Any binder for this site on pyridoxamine 5'-phosphate oxidase from Actinomycetes faces a problem of mixed chemistry. An exposed tryptophan and small nonpolar side chains lie among arginines, glutamines, aspartates and open loop backbone. How can an 84-residue minibinder cover the greasy parts while satisfying polar groups that would otherwise bond to water?

Target sequence: MDEPQDRLPAELVRALGDDALGPPDQPAFLLVTTDEDGGPRISMLSVGELLVHDERTLRVALWPGTRTAGNLGRGGTALLAAVSPGSVTYVWTRPARLIVPEDAGLECFELTATVARADAHAGMPVTSGITFRAEDQEQAVASWRRQRDLLADARRE

Starting binder: GRRRRGRRPISPAIETILVENAPFLIAQGDDMSPEARRRNLARMLLALRSAPKPSEATLKAIAQLEAQLRADGVDVTDEALERV

This is the structural model for those sequences.
Amino acid sequence: MDEPQDRLPAELVRALGDDALGPPDQPAFLLVTTDEDGGPRISMLSVGELLVHDERTLRVALWPGTRTAGNLGRGGTALLAAVSPGSVTYVWTRPARLIVPEDAGLECFELTATVARADAHAGMPVTSGITFRAEDQEQAVASWRRQRDLLADARRE
Amino acid sequence: GRRRRGRRPISPAIETILVENAPFLIAQGDDMSPEARRRNLARMLLALRSAPKPSEATLKAIAQLEAQLRADGVDVTDEALERV
Repeated sequence: MDEPQDRLPAELVRALGDDALGPPDQPAFLLVTTDEDGGPRISMLSVGELLVHDERTLRVALWPGTRTAGNLGRGGTALLAAVSPGSVTYVWTRPARLIVPEDAGLECFELTATVARADAHAGMPVTSGITFRAEDQEQAVASWRRQRDLLADARRE
Repeated sequence: GRRRRGRRPISPAIETILVENAPFLIAQGDDMSPEARRRNLARMLLALRSAPKPSEATLKAIAQLEAQLRADGVDVTDEALERV
């Protein structure tokens, strides 16, 4: 019994929900892109840099002029990985550029899922993942909420 | 007479994003070229300077960005920053 492979796994949607911004330790999300020479590149993202837009679609905010943003701008496949206790999700996506205010200082993309997997590692469950801790949690949450609002309001190019 | 178009003031939402992101951009590592980093710092500084009623946090972020750009050898006048 196969679930649709182009839908975001429920575990990932929960990990990026509105309640995800509150805890002091935040999961890191790994975004893998492909450099021009074919080599992989990893970026570590916070919950505030990602938004679930709909059942198949994520949105991401990046610094302008990074290699990761350049890789997404060229339209290559991007892999999002999320690892936490008892949960591993992988989502392969195609990027599309979003239009955001120029003065936001961000390059933003929509990531449409093409293949998604959730893997419980039966018999050898994952016990931990990578987490971040904000030095000023209240301030980080405020910024993350506004960044997510920017992503939610953005339009496809 | 010729009409001059100035830089639009940033919204409070954008101001909050930039203030919170300034220290992370200053500390940015190797995924960004030095030229792209300077451009991002310059653009962030110009945007924050456009805030009509800058908060204390905004003024602190402006000072940090000015100090970082000066340390990188960049003139921090608006005219110079626009050319970065």

The binder's first helix lies along the target's Gln139 to Leu150 helix and passes Asp103, Ala104 and Trp63. The following loop and second helix meet the target's stretch from Trp63 to Thr68. All structures and binding changes here come from computation, with nothing measured. Each mutant is made from and compared with the reference, the best design so far, and mutations always refer to the binder.

## Met32 in the loop

Does the Met32→Thr mutant enhance binding to the target?

Prediction: No, it sharply reduces binding. Met32 lies against the target's Trp63 and Thr66, and with threonine the binder cannot be placed reliably. A short, polar side chain probably cannot cover the indole ring as flexible methionine does. The starting design remains the reference.

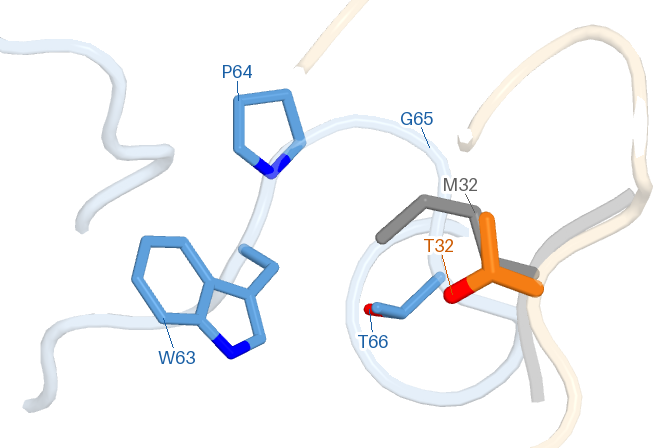
Met32→Thr beside Trp63, Pro64, Gly65 and Thr66, with the old side chain gray, the new one orange and target residues blue. In every panel, a dashed line is a polar contact in that particular model; some don't hold up in repeat predictions, and the text doesn't count them.

## Alanine at position 20

Suppose someone swaps in Glu20→Ala. Would that be an upgrade?

Prediction: No, more of a wash, so the reference stays. Glu20 hydrogen-bonds to the target's Gln139 and rests against Ser143, while alanine only grazes them. Elsewhere, the binder's Asp31 gains contact with the target's Thr66. The glutamate's bond may be worth little because water competes for it.

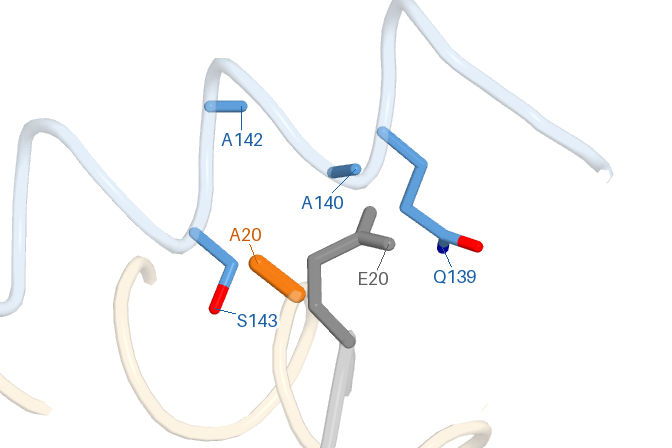
Glu20→Ala with the target's Gln139, Ala140, Ala142 and Ser143.

## Ile14 on the first helix

Relative to the reference, would Ile14→Tyr raise or lower binding?

Prediction: Lower it, most likely by a lot. Ile14 nestles against the target's Asp103 and Ala104, whereas the tyrosine mutant has no dependable placement and is dropped. A long, rigid ring may be too much for this spot.

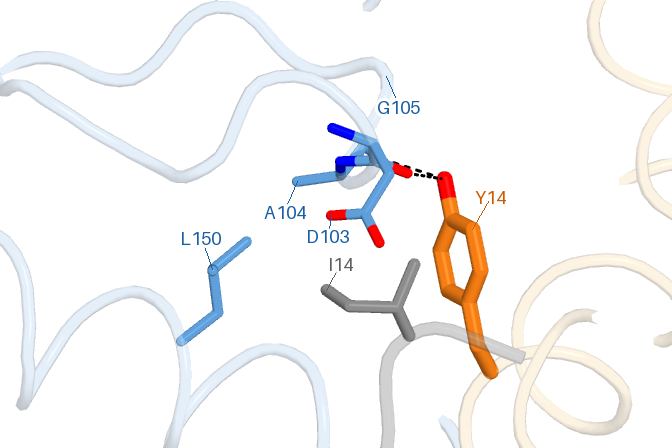
Ile14→Tyr with the target's Asp103, Ala104, Gly105 and Leu150.

## Positions 18, 24 and 31

Does Leu18→Trp/Phe24→Thr/Asp31→Lys enhance binding?

Prediction: No, it greatly reduces binding, and the reference stands. Originally Leu18 touches the target's Ala104 and Phe24 brushes Trp63. Asp31 forms a salt bridge with the target's Arg41, a backbone hydrogen bond with Arg67 and a hydrogen bond with Thr68. The mutant's position is uncertain. Putting a positive charge beside Arg41 is a plausible culprit, but the three mutations cannot be separated.

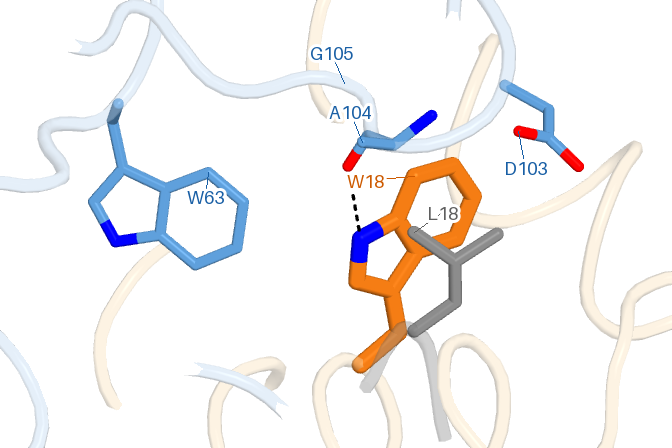
Leu18→Trp with the target's Trp63, Asp103, Ala104 and Gly105.

## Three amides

Suppose we introduce Asn21→Trp/Gln28→Val/Asn40→Val. Is that an upgrade?

Prediction: No, a steep downgrade, and it is set aside. Asn21 touches the target's Trp63 and hydrogen-bonds to Gln147, Gln28 skims Trp63, and Asn40 bonds to the backbone of Pro64. No convincing complex emerges for the mutant. Losing the amides' hydrogen bonds could explain this, as could tryptophan's bulk, and no single mutation can be blamed.

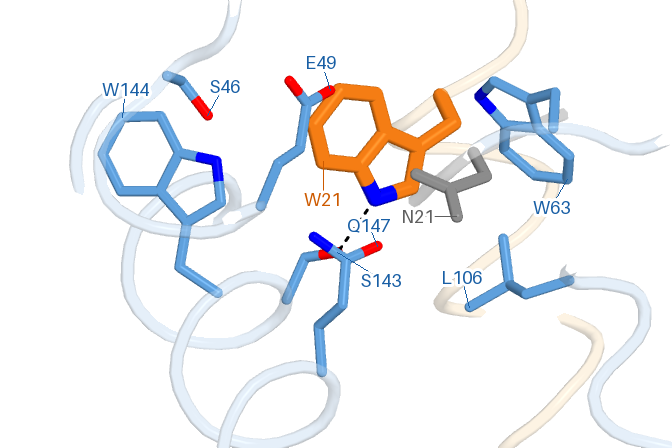
Asn21→Trp among target residues including Trp63, Leu106, Ser143, Trp144 and Gln147.

## An isomer at position 18

Would Leu18→Ile be expected to raise or lower binding?

Prediction: Lower it, most likely, so leucine stays. Leu18 meets the target's Ala104, but with isoleucine the binder's placement becomes doubtful. The two side chains are the same size, which points to shape. Branching next to the backbone may fit less well here or suit the helix less.

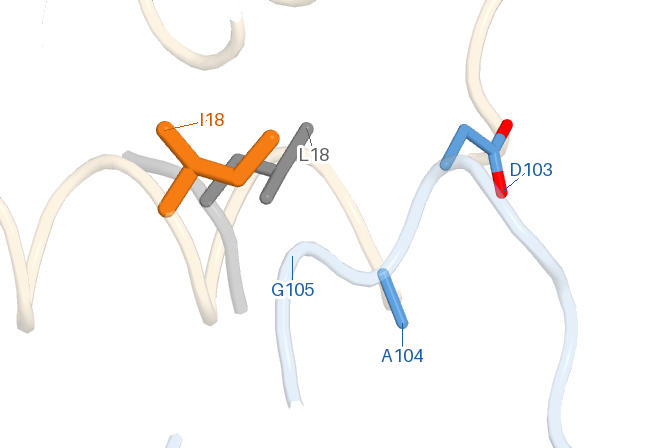
Leu18→Ile with the target's Asp103, Ala104 and Gly105.

## Phe24 near the tryptophan

Does Phe24→Leu enhance binding?

Prediction: Yes, it enhances binding, and this mutant becomes the reference. Both side chains only graze the target's Trp63, so local contacts do not explain the gain. Elsewhere, the binder's Thr16 picks up the target's Ala142 and Ser143, Glu20 picks up Ala140, and Leu18 loosens from Ala104. Perhaps the smaller residue lets the helix settle differently.

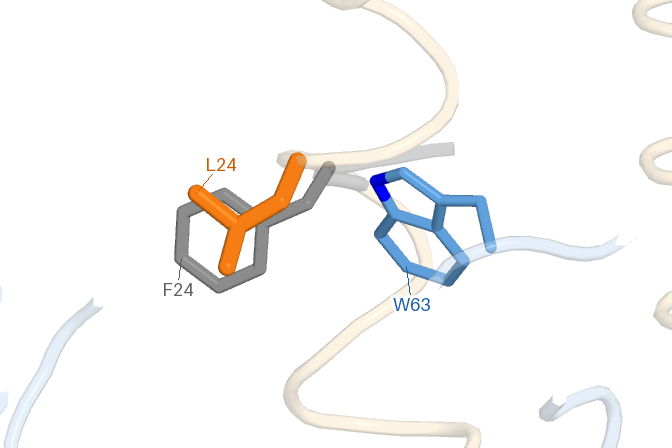
Phe24→Leu beside the target's Trp63.

## Tyrosine at position 20

Suppose Glu20→Tyr goes in. Would that be an upgrade?

Prediction: Yes, a large upgrade, and it is carried forward. In the reference, Glu20 touches the target's Ala140 and Ser143. Tyrosine spreads over both and Gln139, while the binder's Ile14 gains contact with the target's Pro101. Since alanine and glutamate fare alike earlier, the benefit probably comes from a broad ring covering the helix surface.

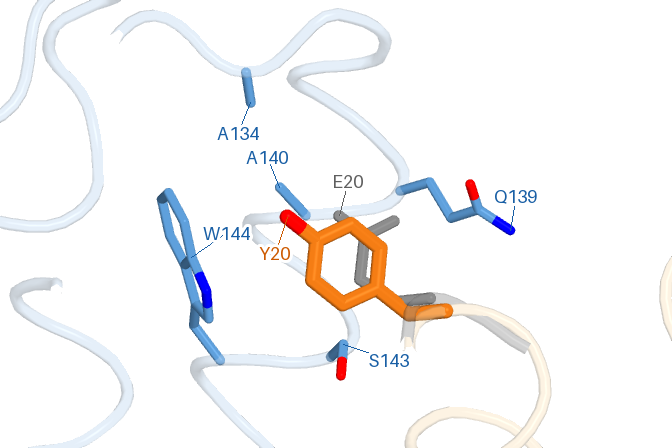
Glu20→Tyr with the target's Ala134, Gln139, Ala140, Ser143 and Trp144.

## Ile17 against the target helix

Relative to the new reference, would Ile17→Phe raise or lower binding?

Prediction: Lower it, most likely by a wide margin, so it is not kept. Ile17 sits against the target's Arg146 and Gln147, and phenylalanine also reaches Trp63, Leu106 and Ser143. The binder's Asn21 and Met44 gain contacts too, but Ile10, Ala13 and Ile14 lose theirs with the target's Asp103, Arg146 and Pro101, respectively. The ring may wedge that end of the helix away.

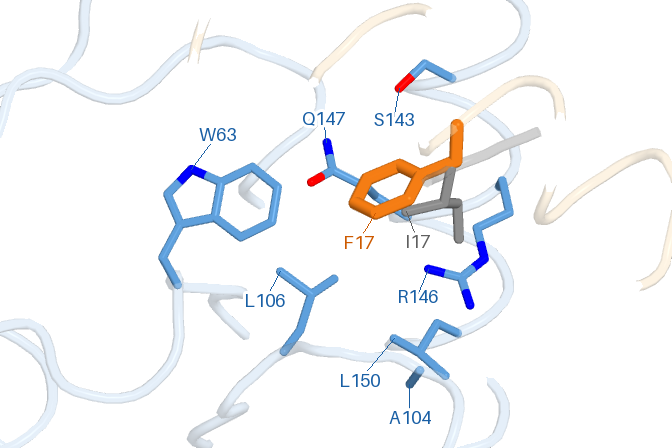
Ile17→Phe among target residues including Trp63, Leu106, Ser143, Arg146 and Gln147.

## Positions 23, 36 and 47

Does Pro23→Lys/Ala36→Val/Ala47→Asn enhance binding?

Prediction: Yes, it enhances binding, and all three mutations enter the reference. Pro23 has no lasting contact, whereas lysine hydrogen-bonds to the target's Gln139. Valine closes on Gly65, which Ala36 only brushes. Asn47 turns a glancing touch on Asp103 into closer contact and a hydrogen bond to its backbone.

The binder's Asn21 also regains its bond to the target's Gln147, though Ile14 leaves Pro101. Removing a proline may steady the helix as well, but the credit belongs to the set.

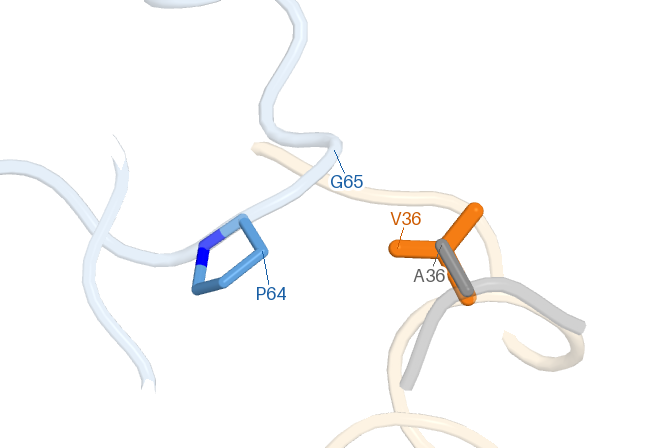
Ala36→Val with the target's Pro64 and Gly65.

## Thr16 and a nearby arginine

Suppose we make Thr16→Glu. Is that an upgrade?

Prediction: No, about even, and threonine stays. Thr16 touches the target's Ala142, Ser143 and Arg146. Glutamate keeps contact with Ala142 and Arg146, adding a salt bridge to that arginine and a backbone-mediated hydrogen bond with Ser143. The cost of stripping water from the charges may cancel the gain.

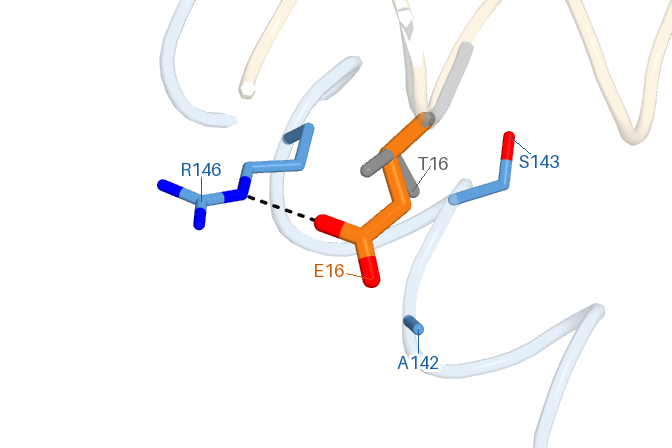
Thr16→Glu with the target's Ala142, Ser143 and Arg146.

## Asn40 on the second helix

Would Asn40→Asp be expected to raise or lower binding?

Prediction: Lower it, most likely severely, leaving the reference unchanged. Asn40 hydrogen-bonds to the backbone of the target's Pro64, while aspartate merely touches that residue. A proline's backbone offers only a carbonyl acceptor, so the likely problem is that aspartate has no hydrogen to donate and brings a negative charge near that oxygen.

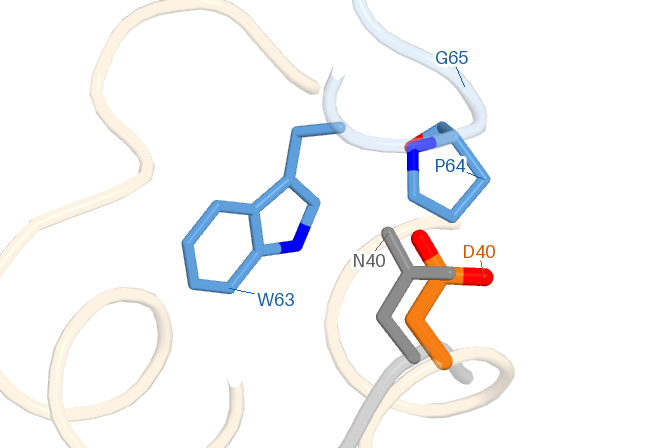
Asn40→Asp with the target's Trp63, Pro64 and Gly65.

## Ile17 in a different background

Does Ile17→Phe enhance binding with Lys23, Val36 and Asn47 in place?

Prediction: No, it again reduces binding sharply and is dropped. The ring adds the target's Leu106, Ser143 and Leu150 to isoleucine's partners, Arg146 and Gln147, and the binder's Asn21 and Met44 reach Trp63. Yet Ile14 loses the target's Asp103 and Ala104, and Thr16 loses Ala142. In both backgrounds, the bulkier residue seems to gain contacts at its neighbors' expense.

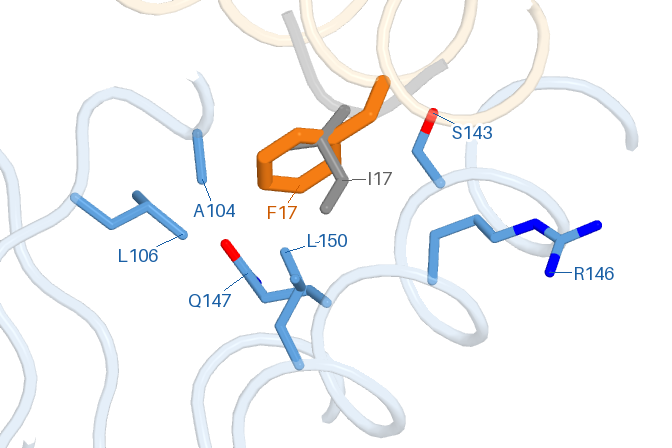
Ile17→Phe among target residues including Leu106, Ser143, Arg146, Gln147 and Leu150.

## Val19 at the edge

Suppose someone swaps in Val19→Ile. Would that be an upgrade?

Prediction: No, more of a wash, so valine remains. Either residue only skims the target's Gln139, though the binder's Thr16 loses touch with Ser143 in the mutant. The added carbon probably faces mostly solvent.

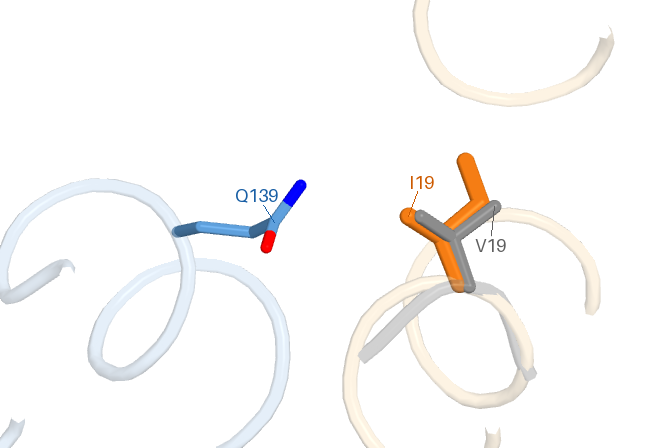
Val19→Ile beside the target's Gln139.

## Positions 10, 14 and 18

Relative to the reference, would Ile10→Leu/Ile14→Leu/Leu18→Met raise or lower binding?

Prediction: Lower it, most likely, and the reference holds. Leu10 still touches the target's Asp103, Leu14 keeps Asp103 and Ala104, and Met18 meets Ala104 more closely than Leu18 does. However, the binder's Asn21 and Asn47 lose their hydrogen bonds to the target's Gln147 and Asp103 backbone. Together, these mild changes may shift the binder enough to misalign its polar groups.

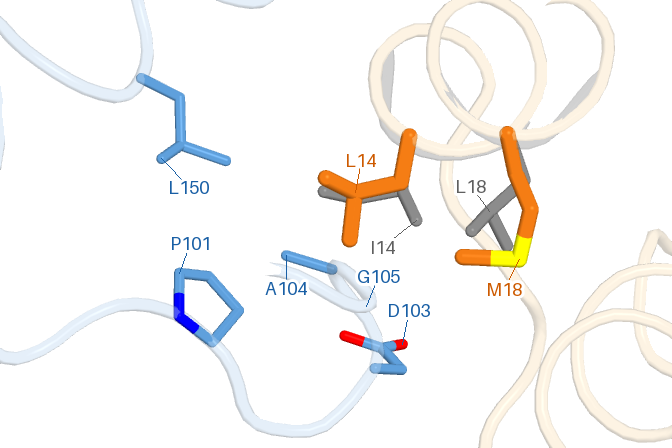
Ile14→Leu/Leu18→Met with the target's Pro101, Asp103, Ala104, Gly105 and Leu150.

## What this target asks of a binder

The best design carries Glu20→Tyr/Pro23→Lys/Phe24→Leu/Ala36→Val/Ala47→Asn. It is predicted to bind far better than the start, with a confidently modelled interface.

Final binder: GRRRRGRRPISPAIETILVYNAKLLIAQGDDMSPEVRRRNLARMLLNLRSAPKPSEATLKAIAQLEAQLRADGVDVTDEALERV

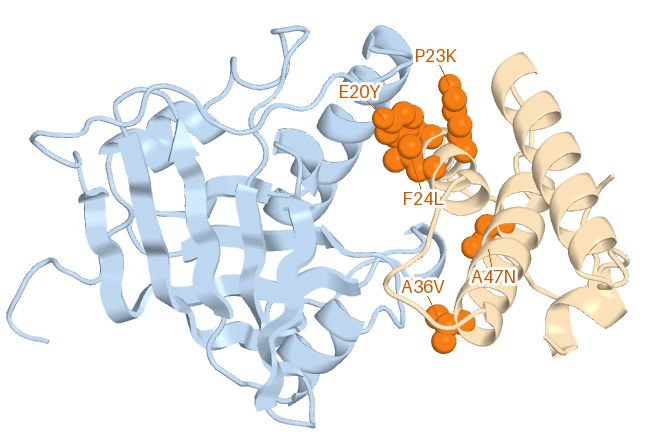
The final complex, with the target pale blue, the binder pale orange and side chains that differ from the start as orange spheres.

The predictions favor a broad aromatic residue at binder position 20, over the target's Gln139, Ala140 and Ser143. They favor compact aliphatic residues at 14, against Asp103 and Ala104, and at 17, against Arg146 and Gln147, with leucine kept at 18. Around the target's Trp63, the preferred arrangement is Met32 and Leu24, accompanied by Leu25 and Gln28.

Among polar contacts, the clearest preference is for a hydrogen-bond donor at 40, facing the target's Pro64 carbonyl. Asp31 beside the target's Arg41 and Thr68, Asn21 at Gln147, and the set of Lys23, Val36 and Asn47 also look worth keeping, though they are changed only in groups.

The predictions argue against rings at 14 or 17, isoleucine at 18, threonine at 32 and aspartate at 40. A salt bridge at 16 or extra bulk at 19 is expected to add little. Here, an added contact appears to help most when the rest of the binder stays seated.